# Residue by Residue: A Minibinder on a Spore Coat Protein U/FanG Domain

The target is a spore coat protein U/FanG domain-containing protein from Oxalobacteraceae.

Target sequence: MKAEQLRKITLALAIFSTCQILNAATVTATMTNTVTISNSCTVSTTGFTTTYDPVSANVSANQDVTATVTTSCTLLAPAIITLGQGAHAAGGSTDITPLRRLSSGGGSPVFLNYSLYQDSGRTTTWGNTALTGVSIVGTGATANNTVYARIPSGQSPGAIGTFTDSVVVTVTY

Starting binder sequence: QFDFDEDGPQIAQNQRALELLAEKSDEEKRELAKKALKLFIEARKNRDFELYQEAKRIFREIVLAQMQ

In silico complex, binder last:
């Protein structure tokens, strides 16, 4: 183990002696990026379709049905759903106290009074003002809001046929 | 007659909204949201229409205040 092993050890050390490490200066800057998300709502609606029997079923019983207002509002967005007076409102109708009617149409229309309510008991009118509308807060998801409709008993419209109305649904946010 | 089962889905939706407001609003709005939420829960449990109406009134006030 004399001269030959010592030469192998000396050659291995010489190979490891040539390592260099390079350092470079760095500079940095900060990019600030901004995104704004604003409140937004969508709305759709499905009206009711029903019958009214002025000589039998609805002489003494109201015709109670429902419609749907479907909303989708940004999470935590405050909003109010209002219902217009309709296309055939009676004289004296207001946004606070709508006097809504269904119309037989044509040149000599006849009318059928009806009401739209916020609750299943049909005690709170669904009106067209902030205080008479339905308040909601967005969950970021689709929500179904039931419209409780009543066509009061005891009406005799004087015609047969199809009675319609068009009510504007507004979401204010 | 008011039916708490038929109105149940809309009440539950309002309760969910009030839970979120109670977590994420400033102190005054959080207390109003907690109050309205408690009233909705109690109204449903006891089928109490007057508590339901009060809860809706407070909920509307919270909504109107946030729209300013």
């Amino acid at each position: 183990m004399k001269a030959e092993q010592l030469r192998k050890i000396t050659l291995a050390l010489a190979i490891f002696s040539t390592c260099q490490i390079l350092n470079a200066a760095t500079v940095t800057a900060t990019m600030t990026n901004t995104v704004t998300i604003s409140n937004s709502c969508t709305v759709s609606t499905t009206g009711f379709t029903t019958t009214y029997d002025p000589v039998s079923a609805n002489v003494s019983a109201n015709q109670d049905v429902t419609a749907t207002v479907t909303t989708s509002c940004t999470l935590l967005a405050p909003a109010i759903i209002t219902l217009g007076q309709g296309a055939h409102a009676a004289g004296g109708s207001t946004d606070i106290t709508p006097l809504r009617r269904l119309s037989s149409g044509g040149g000599s229309p006849v009318f059928l009074n009806y009401s739209l309510y916020q609750d299943s008991g049909r005690t709170t009118t669904w009106g067209n003002t902030a205080l008479t509308g339905v308040s909601i807060v967005g969950t970021g998801a689709t929500a179904n809001n039931t419209v409780y409709a009543r066509i009061p008993s005891g009406q005799s419209p004087g015609a047969i046929g199809t009675f319609t109305d068009s009510v504007v649904v507004t979401v204010t946010y | 007659q008011f039916d708490f089962d038929e109105d149940g889905p809309q009440i539950a939706q309002n309760q969910r909204a009030l839970e979120l407001l109670a977590e994420k609003s400033d102190e005054e709005k959080r207390e109003l949201a907690k109050k309205a939420l408690k009233l909705f829960i109690e109204a449903r449990k006891n089928r109490d229409f007057e508590l339901y109406q009060e809860a809706k009134r407070i909920f509307r006030e919270i909504v109107l205040a946030q729209m300013q």

Every structure and every binding effect described here was computed; nothing was measured.

## The N-terminal loop and the middle of helix 1

The first round took the mutation Q1A. Q1 sat in the binder's N-terminal loop, where it made only slight contact with the target's S120 and G121. Alanine removed the polar amide and most of the side chain.

With Q1A installed, the binder was predicted to be about equivalent to the starting design, which therefore remained the working design. A1 kept the same slight contact with S120 and G121. A side chain that contributed so little could probably be shortened at little cost.

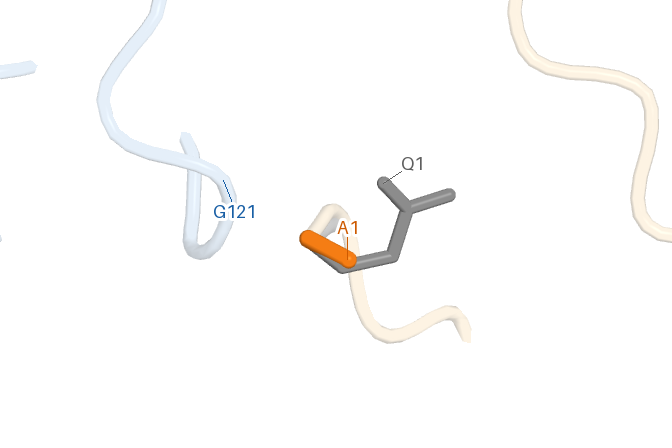
Q1A beside the target's G121, with the old side chain in gray, the new one in orange and the target in blue. The close-ups each come from a single predicted structure, whose polar contacts are dashed; the text goes by what most predictions agree on, which may be fewer bonds.

The next round moved into helix 1 with Q13E. Q13 lay against the target's A143. Glutamate is close to glutamine in size, but it exchanges a neutral amide for a negative charge.

The Q13E variant was dropped, since it was predicted to bind the target less well than the working design. E13 still rested on A143, so the listed contacts do not explain the loss. The added negative charge is a possible cause, as size and shape hardly changed.

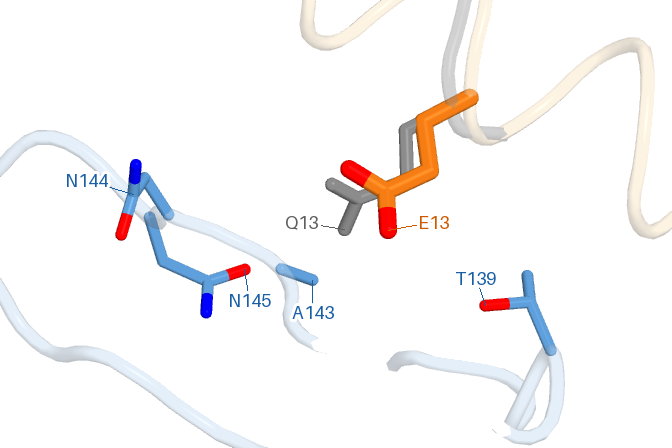
Q13E in helix 1, with the target's T139, A143, N144 and N145.

## Helix 3 and the polar end of helix 1

L64V came next, on helix 3. L64 was in light contact with the target's I80, A130 and L131, an apolar group. Valine is also apolar, but smaller.

The predicted effect of L64V on binding was neutral, and the working design stayed as it was. V64 still grazed I80 but no longer reached A130 or L131. Those contacts had been light to begin with, which may be why losing them mattered little.

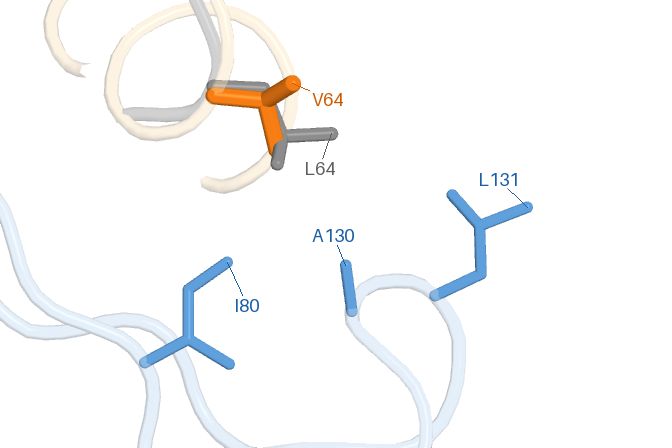
L64V in helix 3, with the target's I80, A130 and L131.

The following round returned to helix 1 with Q10D. Q10 lightly touched the target's N144 and N145, both neutral and polar. Aspartate is shorter than glutamine and carries a negative charge.

With Q10D installed, the binder was predicted to be far inferior, and the mutation was not kept. D10 had no lasting contact with the target. There were losses elsewhere too: the binder's E6 came away from the target's Y148, L21 from L76, and F59 from S135. The shorter, charged side chain probably suited this neutral polar site poorly.

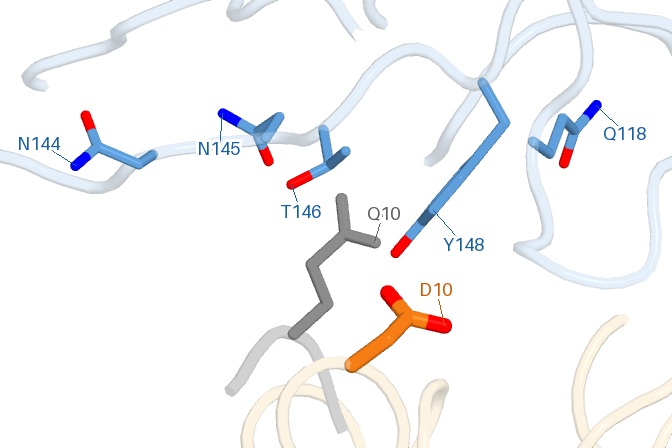
Q10D in helix 1, with the target's Q118, N144, N145, T146 and Y148.

One turn earlier in the same helix, the next round tested D7F. D7 was among the most engaged residues of the working design. Its side chain hydrogen-bonded to the side chains of the target's S120 and Y148 and to the backbone of S120, and it also lay against both residues. Phenylalanine is larger and aromatic, and its side chain cannot form conventional hydrogen bonds.

The D7F variant was rejected, with predicted binding far worse than that of the working design. F7 only skimmed Y148, and the neighbouring E6 lost its contacts with S120 and Y148. The likeliest reason is that the hydrogen bonds disappeared and the aromatic ring did not replace them.

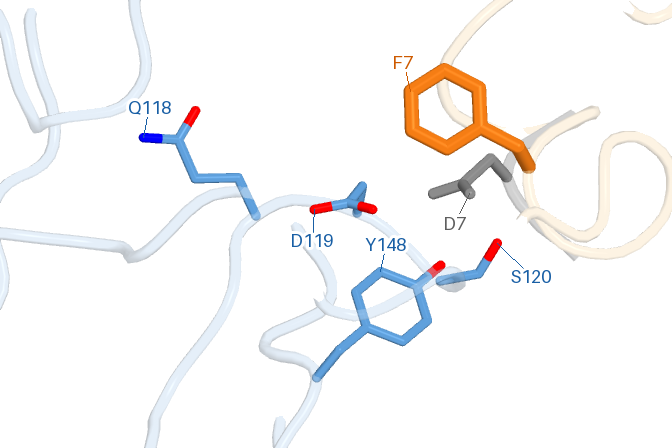
D7F in helix 1, with the target's Q118, D119, S120 and Y148.

## Position 64, the N-terminal loop and position 10

Position 64 came up again, this time as L64F. The residue being replaced was still leucine, in light contact with I80, A130 and L131 of the target. Phenylalanine stays apolar but is larger and aromatic.

The effect of L64F was predicted to be favorable for binding, and F64 was carried forward in the working design. The new side chain lay firmly against I80, A130 and L131. Its greater apolar surface probably filled the space beside these residues better than leucine had.

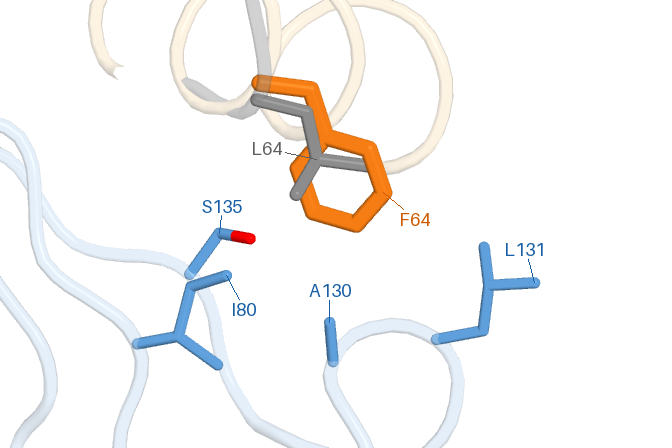
L64F in helix 3, with the target's I80, A130, L131 and S135.

Attention then went back to the N-terminal loop with Q1D. Q1 still made its slight contact with the target's S120 and G121. Aspartate is a little shorter and brings a negative charge.

With Q1D installed, the binder was predicted to be inferior, so Q1 stayed. D1 touched S120 and G121 just as lightly as before, and the contacts offer no explanation. Because the uncharged alanine had been tolerated here, the charge is a more likely culprit than the loss of the amide, though this is only an inference.

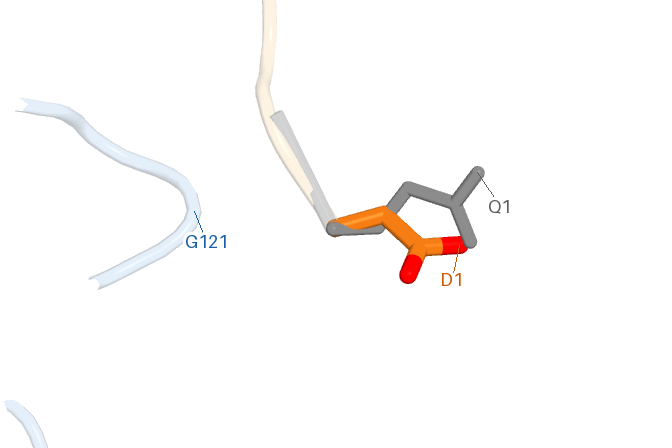
Q1D in the N-terminal loop, with the target's G121.

The next mutation was Q10E. In the working design, Q10 was in light contact with N144, N145 and T146 of the target. Glutamate nearly matches glutamine in length, so this change mainly tested charge.

The Q10E variant was set aside, as it was predicted to bind the target far worse. E10 left the asparagines and only brushed the target's Q118. The binder's K56 lost its hydrogen bond to that same Q118, and R60 lost its contact with L131. Since aspartate and glutamate both fared badly here, a negative charge appears unsuited to this site.

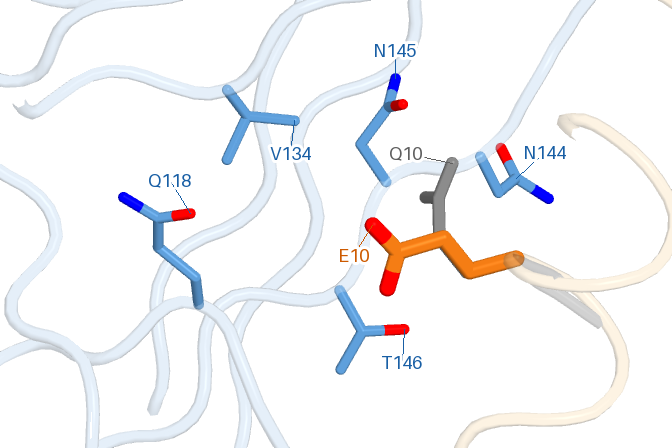
Q10E in helix 1, with the target's Q118, V134, N144, N145 and T146.

## Both helices and the far end of helix 3

This round combined four mutations: Q1N, E6T, K56R and F64D. Q1 grazed S120 and G121, and E6 lay against S120 and Y148. K56 hydrogen-bonded to Q118, and F64 rested on I80, A130 and L131. The changes shortened Q1, removed the charge of E6, kept the positive charge of K56, and put a negative charge in place of the aromatic ring at position 64.

The predicted effect of the combination was strongly unfavorable for binding, and none of it was kept. The model could not place this binder reliably on the target, so no new contacts can be read. A charged aspartate beside apolar I80, A130 and L131 is a plausible contributor, but the round cannot separate the four changes.

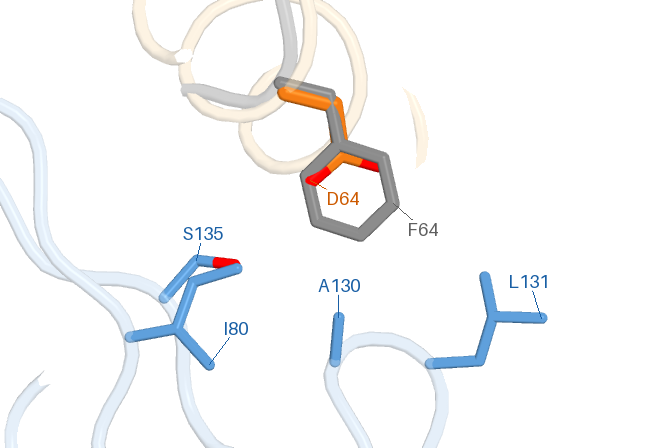
F64D in helix 3, with the target's I80, A130, L131 and S135.

Near the end of helix 3, the next mutation was M67Q. M67 lay against the target's P78, I80, T172 and Y173. Glutamine is of similar length, but it is polar.

With M67Q installed, the binder was predicted to be far inferior, and M67 was retained. Q67 made hydrogen bonds to the backbone of P78 and T172 and still rested on P78 and I80. It no longer lay against T172 or Y173, however, and R60 lost its contact with L131. The new hydrogen bonds apparently did not repay the loss of methionine's apolar contact.

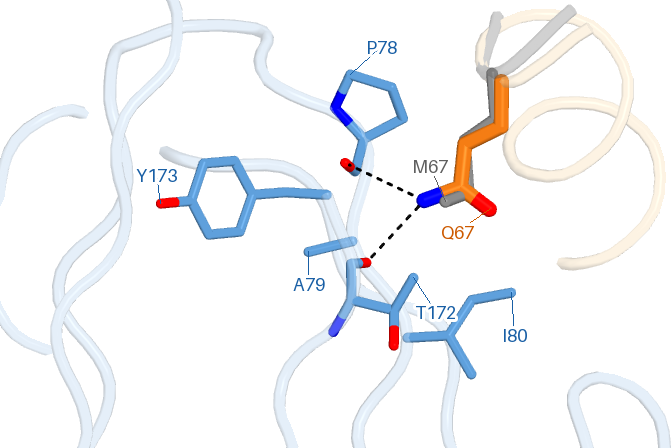
M67Q in helix 3, with the target's P78, A79, I80, T172 and Y173.

The neighbouring residue followed, with Q66M. Q66 lay against P78 of the target, and its side chain hydrogen-bonded to the backbone of L76. Methionine is about as long but apolar, so that hydrogen bond was at stake.

The Q66M variant was a keeper: it was predicted to bind the target better, and M66 joined F64 in the working design. M66 still lay against P78, while the hydrogen bond to L76 was gone. An apolar side chain probably suits the proline well enough to outweigh that loss.

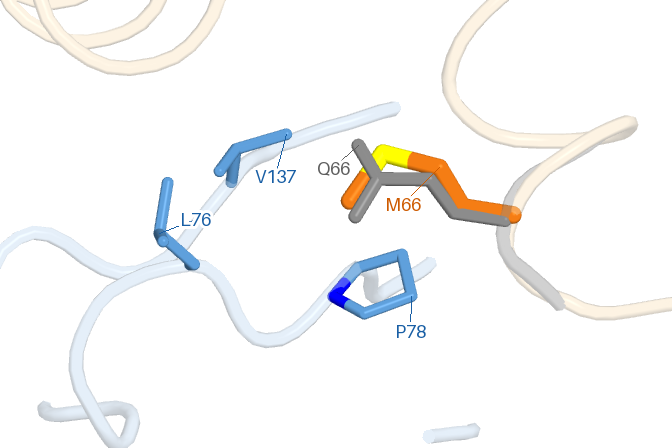
Q66M in helix 3, with the target's L76, P78 and V137.

## The loops and both helices together

Another combination followed: Q1D, D7S, Q10E and K24M. Q1 and Q10 made their usual light contacts, Q1 with S120 and G121, and Q10 with N144, N145 and T146. D7 held its hydrogen bonds to S120 and Y148, and K24, in the loop after helix 1, lay against L76. Serine can still form hydrogen bonds, but it is shorter than aspartate and uncharged.

The predicted effect of this set was again strongly unfavorable for binding, and the working design was unchanged. The model gave no dependable placement, so the fate of each contact is unknown. Q1D and Q10E had each been predicted to weaken binding when tested alone, which fits the result, but the shares of D7S and K24M remain unknown.

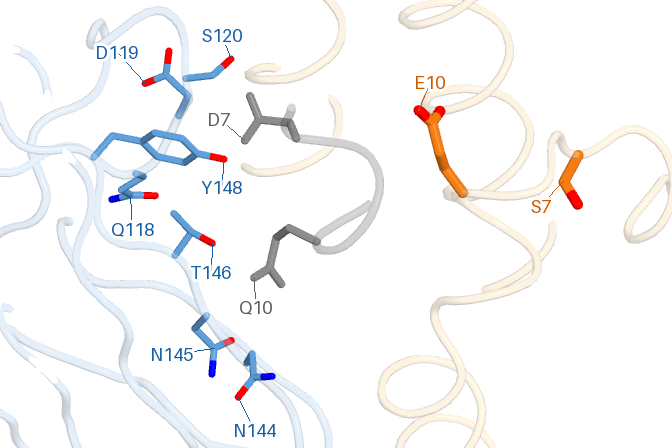
D7S and Q10E, with the variant laid onto the earlier design's pose, beside the target's Q118, D119, S120, N144, N145, T146 and Y148.

The next round combined Q13E, S25K, K56M and M67R. Q13 lay against A143 and hydrogen-bonded to the backbone of N144. S25, in the loop, had no lasting contact. K56 hydrogen-bonded to Q118, and M67 held its place against P78, I80, T172 and Y173.

With all four installed, the binder was predicted to be far inferior, and the set was discarded. The whole binder shifted on the target, and none of the four new residues settled into lasting contact. K24 also lost L76, and R60 lost L131. Placing a charged arginine where apolar M67 had been may have contributed, but the effects cannot be untangled.

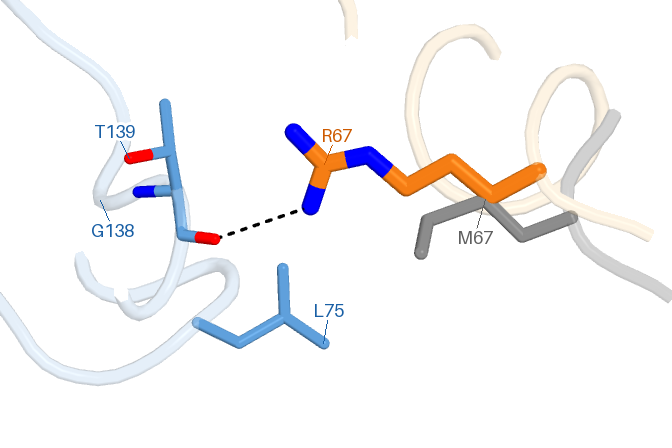
M67R, with the old binder laid onto the new pose, beside the target's L75, G138 and T139.

## The middle of helix 3 and the residues facing it

K56 was then changed by itself, as K56Y. K56 hydrogen-bonded to the target's Q118. Tyrosine gives up the positive charge for an aromatic ring, but it can still form hydrogen bonds.

The K56Y variant was dropped, as it was predicted to bind the target worse. Y56 hydrogen-bonded to the backbone of S135 instead of to Q118, and R60 gained a hydrogen bond to the backbone of L131. One hydrogen bond had been exchanged for another and a further one added, so the contacts do not account for the decline.

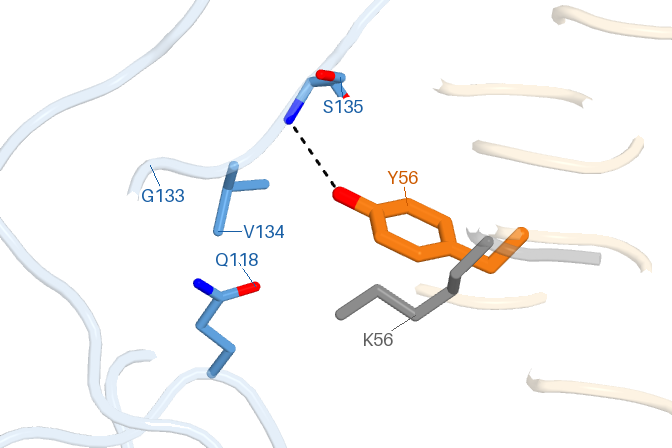
K56Y in helix 3, with the target's Q118, G133, V134 and S135.

A further combination brought in Q1D, Q13R, K24M and S25D. Q1 grazed S120 and G121. Q13 lay against A143 and hydrogen-bonded to the backbone of N144. K24 rested on L76, and S25 touched nothing steadily. Arginine at position 13 is longer than glutamine and positively charged.

The combined effect was predicted to be favorable for binding, and all four mutations entered the working design. R13 kept Q13's contacts and also lay against T139. D1 touched the target as lightly as Q1 had, while M24 and D25 had no lasting contact. The binder's L20 moved from L75 to L76, L21 also met L76, and F59 gained contact with S135. The longer reach of R13 may have helped, but no single mutation can be given the credit.

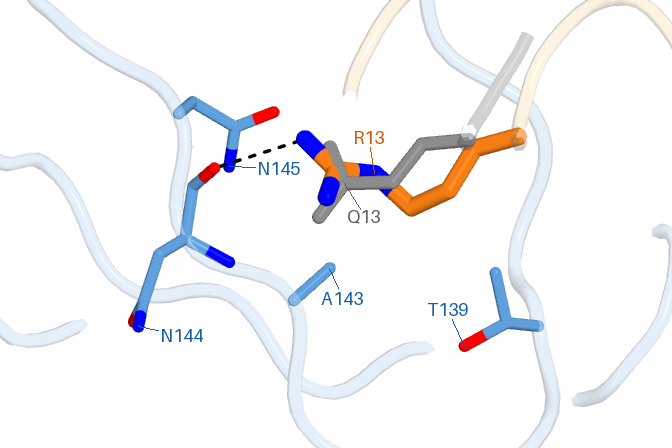
Q13R in helix 1, with the target's T139, A143, N144 and N145.

Next came F59K, in helix 3. F59 lay against the target's S135, I136 and V137. Lysine is long and flexible, and it replaces an aromatic ring with a positive charge.

With F59K installed, the binder was predicted to be far inferior, and F59 was kept. K59 hydrogen-bonded to the backbone of S135 but no longer lay against I136 or V137. Around it, R13 exchanged T139 for N144, while L20 and L21 moved from L76 to L75 and V137 respectively. A charged chain probably could not replace the apolar contact of the ring.

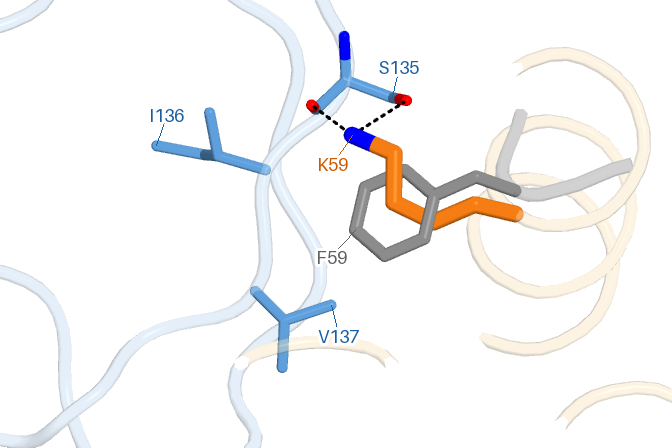
F59K in helix 3, with the target's S135, I136 and V137.

The same position was then tested with F59T. The original phenylalanine was still in place against S135, I136 and V137. Threonine is much smaller and carries no charge.

The F59T variant was also dropped, with predicted binding worse than that of the working design. T59 made no lasting contact with the target. L20 gained L75 and L21 gained V137, but R13 lost T139. Threonine was probably too small to replace the ring's contacts.

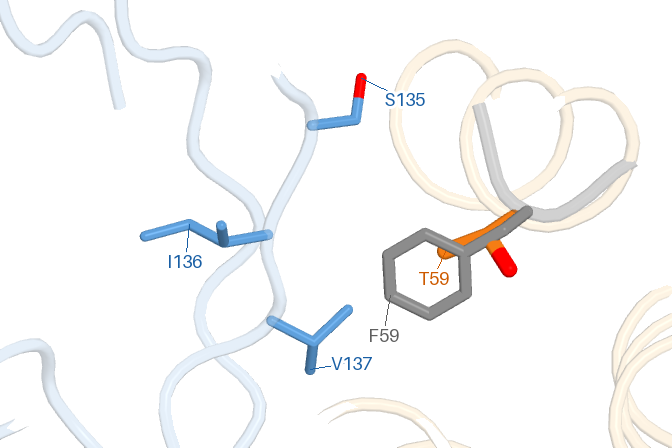
F59T in helix 3, with the target's S135, I136 and V137.

The working design that carried D1, R13, M24, D25, F64 and M66 was therefore the best overall, and it was predicted to bind far better than the starting design.

Final binder sequence: DFDFDEDGPQIARNQRALELLAEMDDEEKRELAKKALKLFIEARKNRDFELYQEAKRIFREIVFAMMQ

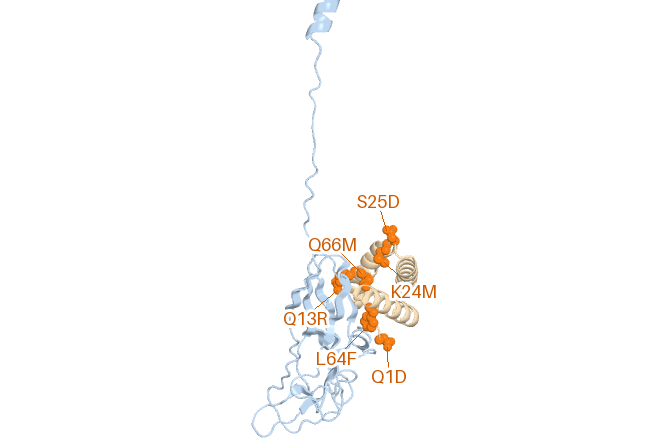
The whole final complex, with the target in pale blue, the binder in pale orange, and the side chains that differ from the start as orange spheres.

## What this target wants from a binder

The predictions favor an apolar face on helix 3. Position 64 favored a large aromatic side chain against I80, A130 and L131; valine was merely equivalent to leucine. Position 59 favored phenylalanine against S135, I136 and V137 over both lysine and threonine. Methionine was favored at position 66 beside P78, and at position 67 beside P78, I80, T172 and Y173. At both of these positions, the hydrogen bonds offered by glutamine did not make up for less apolar character.

Helix 1 needs more polar chemistry at its start. D7 is best kept for its hydrogen bonds to S120 and Y148: phenylalanine was much worse there, and serine was tried only within a failed combination. Position 10 favored neutral glutamine near N144 and N145, and acidic replacements are best avoided. At position 13, glutamate was unfavorable alone, while arginine appeared only within a favorable combination, so it is promising but unproven.

K56 is worth keeping for its hydrogen bond to Q118, although the contacts do not fully explain why tyrosine was worse. Position 1 matters less clearly: alanine was neutral, and aspartate was unfavorable alone yet part of the final design. The separate effects of M24 and D25 are also unknown. The safest course the predictions support is to preserve the apolar face of helix 3 and the hydrogen bonds of D7, and to keep negative charge away from position 10.